# Editing a minibinder against a pathogenicity island protein

The target is a pathogenicity island protein, possibly a single domain of it. Its binding site combines a strand available for backbone pairing, a neighbouring helix with exposed hydrophobic side chains, and the surrounding loops.

Target sequence: MNKEEIKKIVVDYINKNESASYAELQWLFEKKGYDYKGKLLSCSDVCEHVVFWSGWNAEAFDLMTELLHEGVAYREPAHPLRYLMDGAALTLPKVQRAVQYKTDHWAPVVFVKGLDPELMTSQVKIKAEGTE

Starting binder, 78 residues: QKKDPVLKIRFIPDISKSDQLEILEALGFDAILEVIRELRESGEEGKERVVPFEDDDGDEKDLRFVLADEDVIEIEYN

The two are predicted to dock like this:
């Protein structure tokens, strides 16, 4: 299965289910026979030790980045119990505070269908204030 | 080499999602993650942790967490 085929399947899945965890997408890749396995981590832009997920290759992680850039989905914090229900989790300490961690910590997130309302709201608010 | 931190988790026997959620909520996420981490770090396949809990009816139950494989934890509900 190639990237374009699995990308369409992922988009259809998110649109149908409203959201998807990394654990759900990993099971979807396995079910469809997409070669996702690797040794990379997906991390926050603001802290390299804030880890969203692990164990995928570059193509699989880039697929999700493309969906974010295309406005198909955005990341949202998720309750860790969702991951346990979805059948996979990271065995890293969980992020507790907005700090610069020195060791890897897990920040559970989900991909939510659509555009990030907070980003749109923040952009409008900044422009409306006008001075900055 | 470092182990991939991803860990697979499944119930044995396969029970409803509603029942799974009820059990997981009763134990609490932090307690579950601590058990899971301890088992994974041990690396001893077949190692288990038994965690008592009280169900909605007030009955005392045991949950058995087993390291079934290098990256798989099974949760045995009696």
């Amino acid at each position: 299965m190639n990237k374009e085929e699995i990308k369409k399947i992922v988009v259809d899945y998110i649109n149908k289910n409203e959201s998807a965890s990394y654990a759900e997408l990993q099971w979807l890749f396995e079910k469809k026979g997409y070669d996702y396995k690797g040794k990379l981590l997906s991390c926050s832009d603001v802290c390299e030790h804030v880890v969203f997920w692990s164990g995928w290759n570059a193509e699989a992680f880039d697929l999700m980045t493309e969906l974010l850039h295309e406005g198909v989905a955005y990341r949202e914090p998720a309750h860790p119990l969702r991951y346990l229900m979805d059948g996979a989790a990271l065995t890293l300490p969980k992020v507790q505070r907005a700090v610069q961690y020195k060791t890897d910590h897990w920040a559970p997130v989900v991909f939510v269908k659509g555009l990030d309302p907070e980003l749109m709201t923040s952009q409008v608010k900044i422009k409306a204030e006008g001075t900055e | 080499q470092k182990k991939d931190p991803v860990l697979k988790i499944r119930f044995i026997p396969d029970i409803s999602k509603s029942d799974q959620l009820e059990i997981l909520e009763a134990l609490g996420f932090d307690a579950i993650l601590e058990v899971i981490r301890e088992l994974r770090e041990s690396g001893e396949e077949g190692k288990e942790r038994v965690v008592p809990f009280e169900d909605d009816d007030g009955d005392e139950k045991d949950l058995r967490f087993v390291l079934a494989d290098e990256d798989v934890i099974e949760i045995e509900y009696n």

The binder's first strand and the loop before it form backbone hydrogen bonds with target Gly87, Ala89 and Thr91. Two binder helices cover the target's helical patch of Pro80, Leu81, Leu84 and Met85. All structures and outcomes here are computed predictions, untested by experiment.

## Design 1: p.Val6Ala/p.Ile9Glu

Does p.Val6Ala/p.Ile9Glu make the starting binder bind better?

Prediction: No, it binds far worse.

In the binder's first strand, Val6 rests against target Trp53, Ser54 and Leu90, while Ile9 pairs its backbone with target Gly87. The variant cannot be placed reliably on the target. Lost hydrophobic bulk or the added charge could be responsible, but their effects cannot be separated. Neither edit is kept.

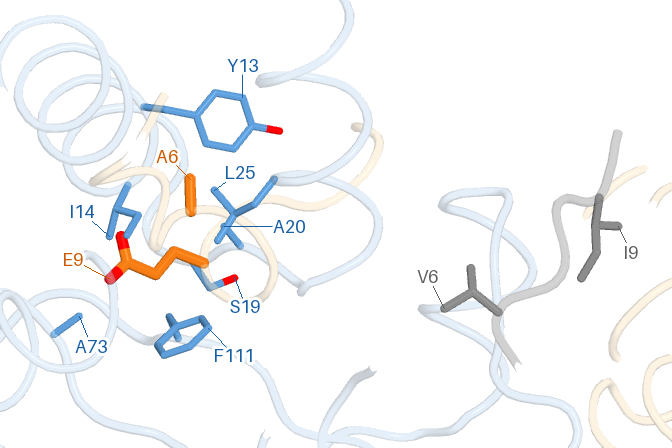
The p.Val6Ala/p.Ile9Glu variant laid onto the starting pose, with old side chains gray, new ones orange and target residues, including Tyr13, Ile14 and Phe111, blue. The close-ups each come from a single predicted structure, whose polar contacts are dashed; the text follows the consensus of the predictions, so the two can differ.

## Design 2: p.Leu33Pro

Does p.Leu33Pro retain, exceed or fall short of the starting design's binding?

Prediction: It falls far short.

Leu33, in the binder's second helix, only grazes target Leu90, yet with proline there the binding arrangement becomes uncertain. Proline lacks the backbone amide hydrogen that a helix relies on, so it probably disturbs the binder's own fold. The starting design stays.

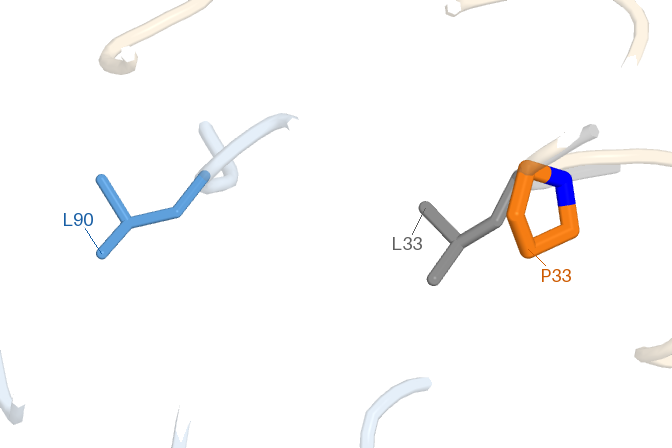
The p.Leu33Pro edit beside target Leu90.

## Design 3: p.Leu24Tyr

Does p.Leu24Tyr help, hurt or make no difference?

Prediction: It helps greatly.

Leu24, in the binder's first helix, contacts target Leu84 and Met85. Tyrosine keeps both and also reaches Leu81, suggesting that its broad ring covers this hydrophobic patch more fully. Elsewhere, binder Arg40 gains a hydrogen bond to target Thr91. The edit is carried forward.

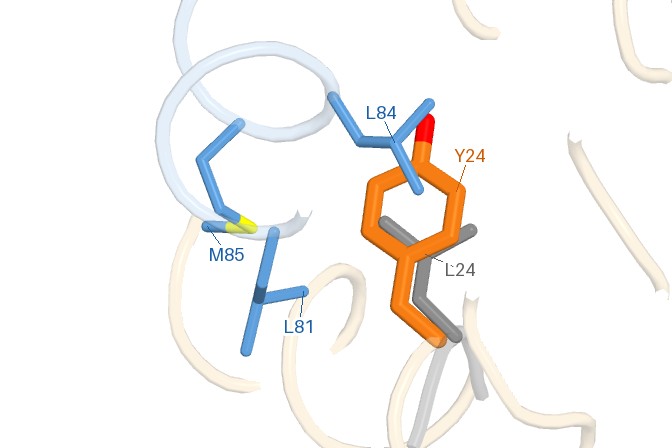
The p.Leu24Tyr edit with target Leu81, Leu84 and Met85.

## Design 4: p.Val6Ile

Is the p.Val6Ile variant a stronger or weaker binder than the best design so far?

Prediction: Weaker.

At this binder strand position, valine and isoleucine both lie against target Trp53, Ser54 and Leu90, so the contacts do not explain the loss. The space may be too snug for an extra carbon. Val6 stays.

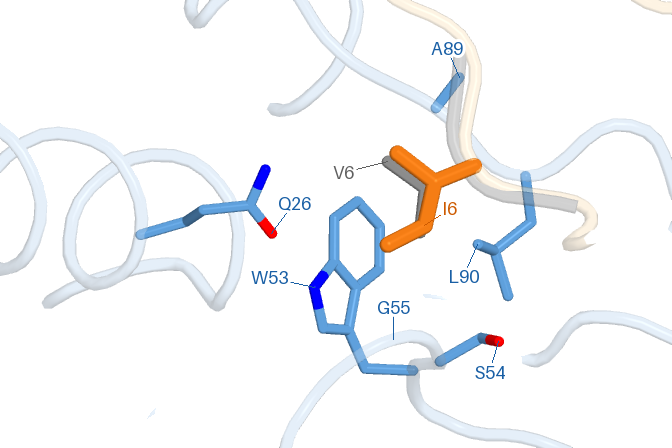
The p.Val6Ile edit among target residues including Trp53, Ser54 and Leu90.

## Design 5: p.Leu7Val

Would the p.Leu7Val variant bind better or worse than the best design so far?

Prediction: Better.

Like leucine, valine in this binder strand pairs its backbone with target Ala89 and touches Thr91. The changes come elsewhere: binder Ile9 now meets target Ala88, and target Thr91 gains packing from binder Arg37 while losing its hydrogen bond to binder Arg40. Valine's preference for strands may steady the paired segment. The edit is kept alongside Tyr24.

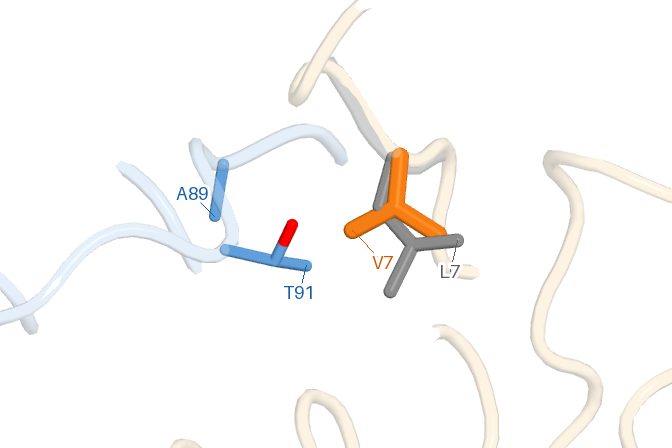
The p.Leu7Val edit with target Ala89 and Thr91.

## Design 6: p.Lys8Arg

Would the p.Lys8Arg variant bind less well than the best design so far?

Prediction: No, about as well.

Lys8, on the binder's first strand, forms a salt bridge with target Glu30. Arginine preserves it and adds a hydrogen bond to target Tyr36. That bond may do little more than replace one with water. Lys8 stays.

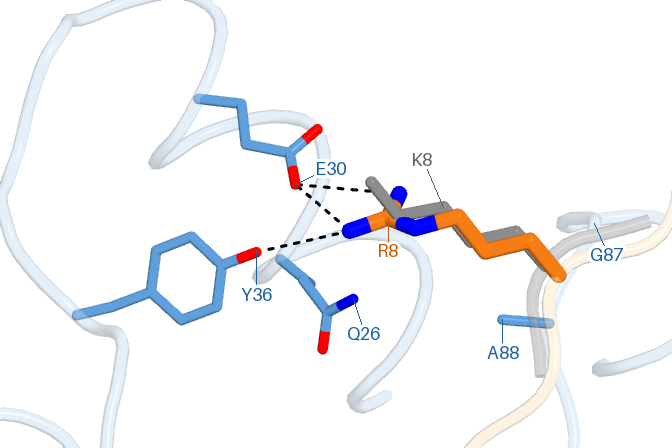
The p.Lys8Arg edit near target Gln26, Glu30 and Tyr36.

## Design 7: p.Leu21Met

Does p.Leu21Met improve binding over the best design so far?

Prediction: No, binding stays about the same.

From the binder's first helix, either side chain reaches target Leu81 and Met85. Exchanging hydrophobic residues of similar size appears to cover the patch equally well, and the edit is not adopted.

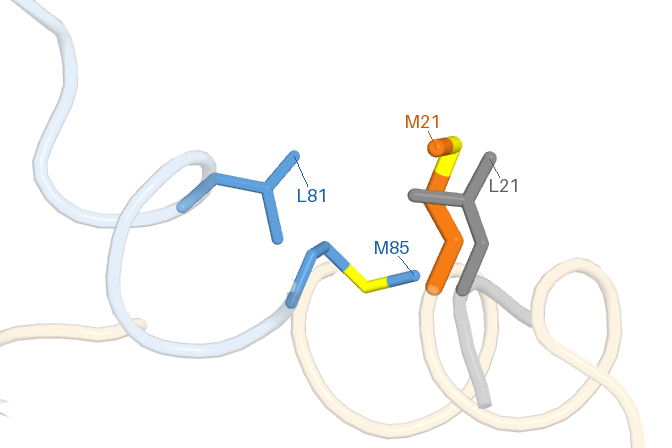
The p.Leu21Met edit with target Leu81 and Met85.

## Design 8: p.Tyr24Val

Does p.Tyr24Val retain, exceed or fall short of the binding of the best design so far?

Prediction: It falls far short.

Binder Tyr24 spans target Leu81, Leu84 and Met85, whereas valine reaches only Leu81. Target Met85 also loses its hydrogen bond from binder Lys17 and its packing with binder Leu21, and binder Ile32 leaves target Leu84. New contacts from binder Ile9 and Phe29 do not compensate. Valine is probably too short, and its branching near the backbone suits helices poorly. Tyr24 stays.

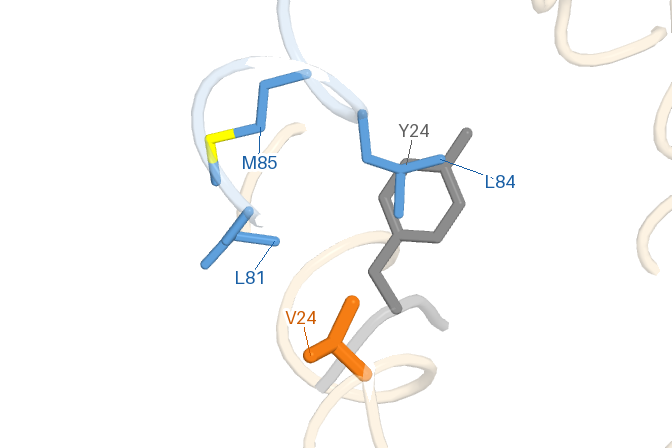
The p.Tyr24Val edit with target Leu81, Leu84 and Met85.

## Design 9: p.Asp30Ser

Is p.Asp30Ser helpful, harmful or neutral?

Prediction: Neutral.

Asp30, in the binder's second helix, forms a salt bridge with target Lys94. Serine makes no lasting target contact, and binder Leu33 also loses touch with that lysine. The charge pair apparently contributes little, perhaps because water competes for it. The edit is set aside.

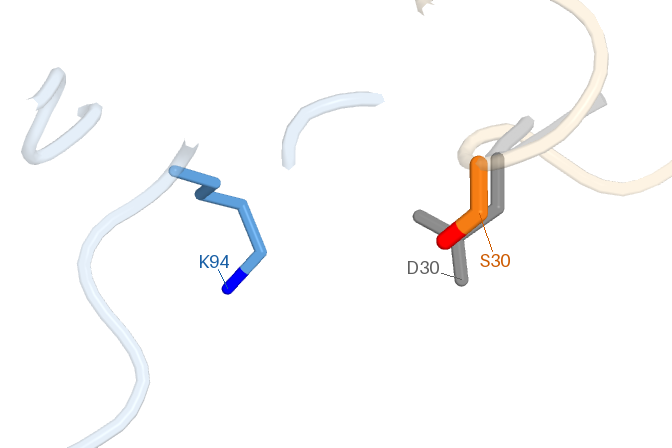
The p.Asp30Ser edit beside target Lys94.

## Design 10: p.Pro5Val

Is the p.Pro5Val variant a stronger or weaker binder than the best design so far?

Prediction: Neither, they are about on par.

Pro5, in the loop before the binder's first strand, sits against target Ser54 and Leu92. Valine trades the Ser54 contact for Leu90 and preserves the backbone hydrogen bonds to target Thr91, which may matter more than the side chain. Pro5 stays.

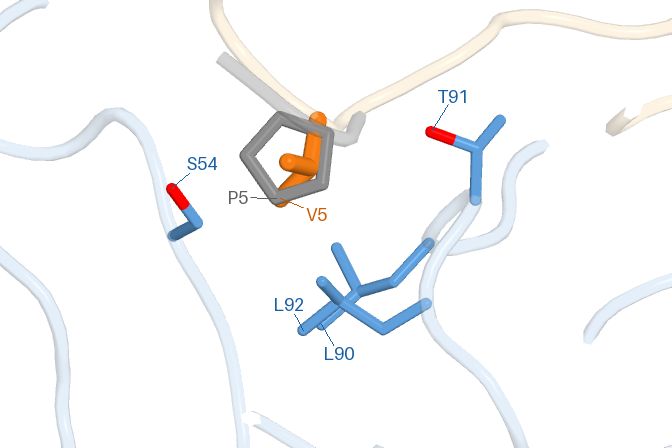
The p.Pro5Val edit with target Ser54, Leu90, Thr91 and Leu92.

## Design 11: p.Lys8Tyr

Would the p.Lys8Tyr variant bind better or worse than the best design so far?

Prediction: Neither; about the same.

Tyrosine gives up the binder strand's salt bridge with target Glu30 for a hydrogen bond to Gln26 and packing against Ala88. Binder Val7 and Ile9 add contacts with target Ala89 and Gly87, respectively. Gains and losses may balance, and Lys8 remains.

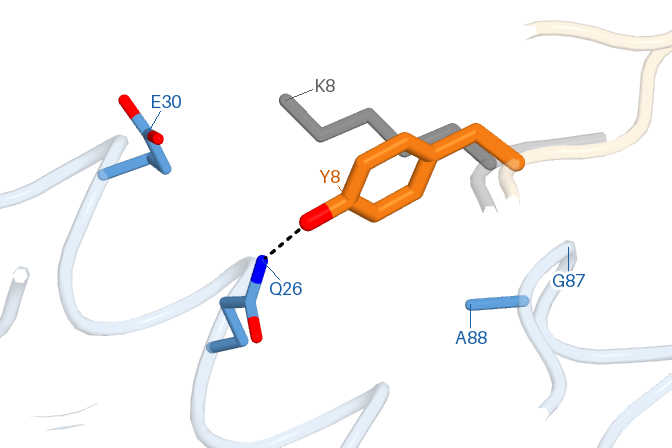
The p.Lys8Tyr edit with target Gln26, Glu30, Gly87 and Ala88.

## Design 12: p.Glu25Met

Would the p.Glu25Met variant bind less well than the best design so far?

Prediction: No, about as well.

Glutamate and methionine at this spot in the binder's first helix both merely brush target Leu81. The position seems too peripheral for added hydrophobicity to count. Glu25 stays.

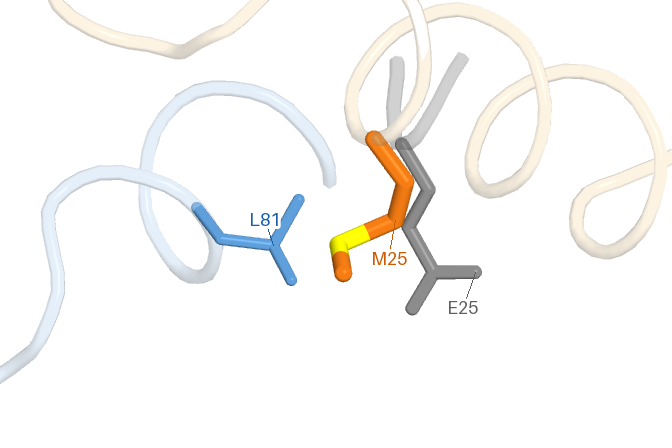
The p.Glu25Met edit beside target Leu81.

## Design 13: p.Tyr24Ile

Does p.Tyr24Ile improve binding over the best design so far?

Prediction: No, it binds far worse.

Isoleucine in the binder's first helix keeps tyrosine's contacts with target Leu81 and Leu84 but misses Met85. Binder Leu33 also loses target Lys94, while binder Ile9 gains packing against target Gly87. As with valine, hydrophobicity alone seems insufficient without the reach and shape to span the patch. Tyr24 is retained.

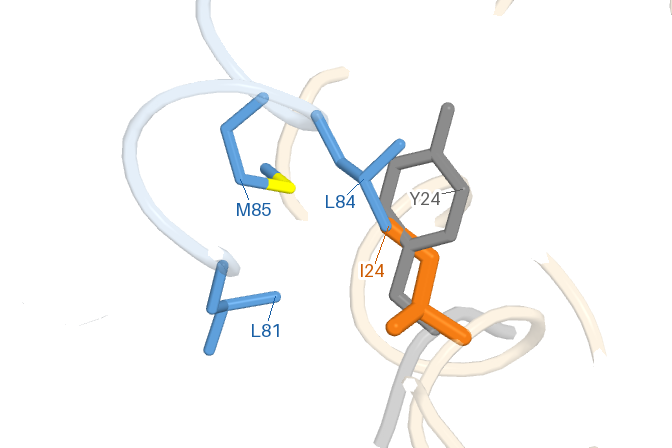
The p.Tyr24Ile edit with target Leu81, Leu84 and Met85.

## Design 14: p.Asp4Ser/p.Phe29Trp

Does p.Asp4Ser/p.Phe29Trp retain, exceed or fall short of the binding of the best design so far?

Prediction: It exceeds it.

In the binder's opening loop, Asp4 hydrogen-bonds to target Ser54, whereas serine only skims Ser54 and Gly55. In the second helix, tryptophan keeps phenylalanine's packing against target His79, Pro80 and Lys94 and adds a hydrogen bond to His79. Binder Val7 gains packing with target Ala89, while binder Asp30 and Leu33 lose their contacts with target Lys94.

Tryptophan's larger ring and hydrogen-bond donor offer a plausible explanation, but neither edit is tested alone, so the gain belongs to the pair. Both are carried forward.

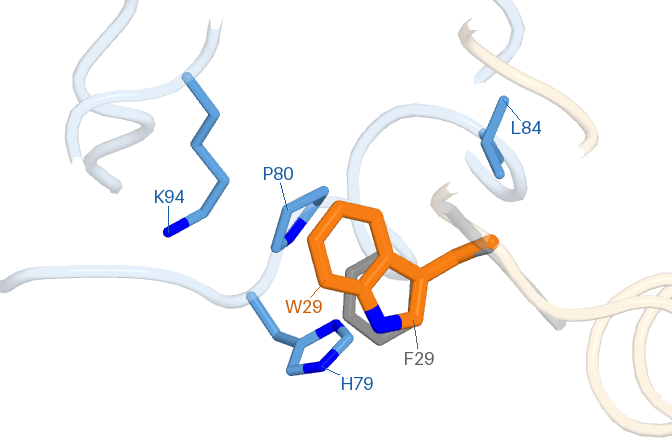
The p.Phe29Trp edit with target His79, Pro80, Leu84 and Lys94.

## Design 15: p.Ser4Tyr

Does p.Ser4Tyr help, hurt or make no difference?

Prediction: It hurts.

Tyrosine in the binder's loop presses against target Gly55, which serine hardly reaches. Binder Ile9 and Trp29 gain contacts, including with target Leu84, but binder Val7, Ile9 and Leu21 lose packing with target Ala89, Ala88 and Leu81, respectively. The bulky ring may nudge the binder into a poorer fit. Ser4 stays.

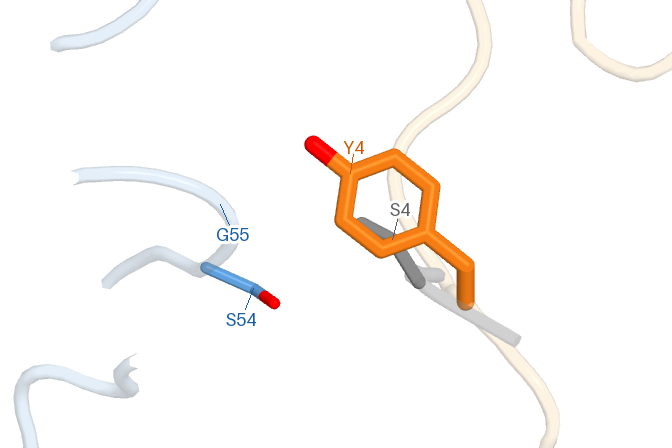
The p.Ser4Tyr edit with target Ser54 and Gly55.

## Design 16: p.Pro5Ser

Is the p.Pro5Ser variant a stronger or weaker binder than the best design so far?

Prediction: Neither, it is roughly level.

Serine in this binder loop loses proline's contact with target Ser54, and binder Val7 loses its packing with target Ala89. Serine still touches target Leu92 and keeps the backbone hydrogen bonds to Thr91, again suggesting a mainly backbone role. The edit is not kept.

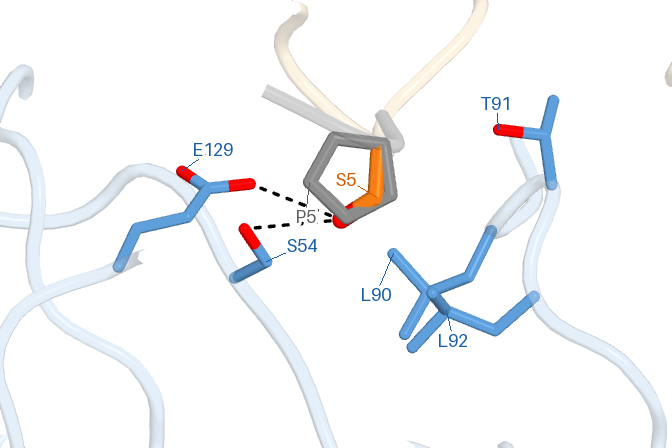
The p.Pro5Ser edit among target residues including Ser54, Thr91 and Leu92.

## The final design: p.Asp4Ser/p.Leu7Val/p.Leu24Tyr/p.Phe29Trp

Design 14 is the best overall. It is predicted to bind far better than the start, and its interface is modelled with confidence.

Final sequence: QKKSPVVKIRFIPDISKSDQLEIYEALGWDAILEVIRELRESGEEGKERVVPFEDDDGDEKDLRFVLADEDVIEIEYN

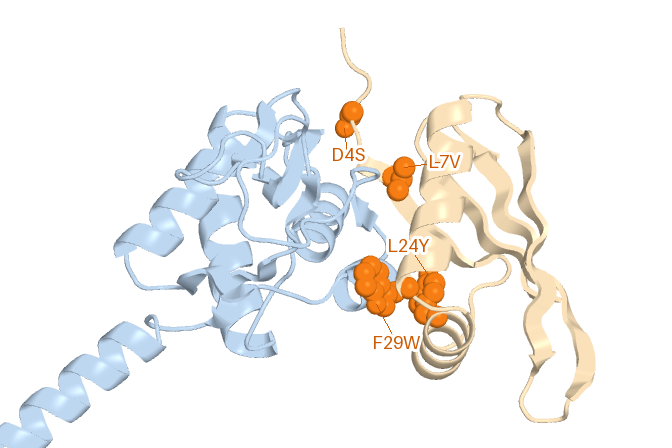
The whole final complex, with the target pale blue, the binder pale orange and the side chains that differ from the start as orange spheres.

## What this target wants from a binder

The predictions favor broad coverage of target Leu81, Leu84 and Met85. Tyrosine at binder position 24 does this best among the residues tried, supported by leucine or methionine at 21. They also favor backbone pairing with target Gly87, Ala89 and Thr91, with valine at binder positions 6 and 7. Tryptophan at binder position 29, facing target His79 and Pro80, is favored together with a small serine at 4.

Binder positions 5, 8, 25 and 30 tolerate the edits tried without predicted gain, so an extra polar contact need not mean a better design. In the binder, the predictions argue against valine or isoleucine at 24, extra bulk at 4 or 6, proline within the helix at 33, and alanine at 6 combined with glutamate at 9.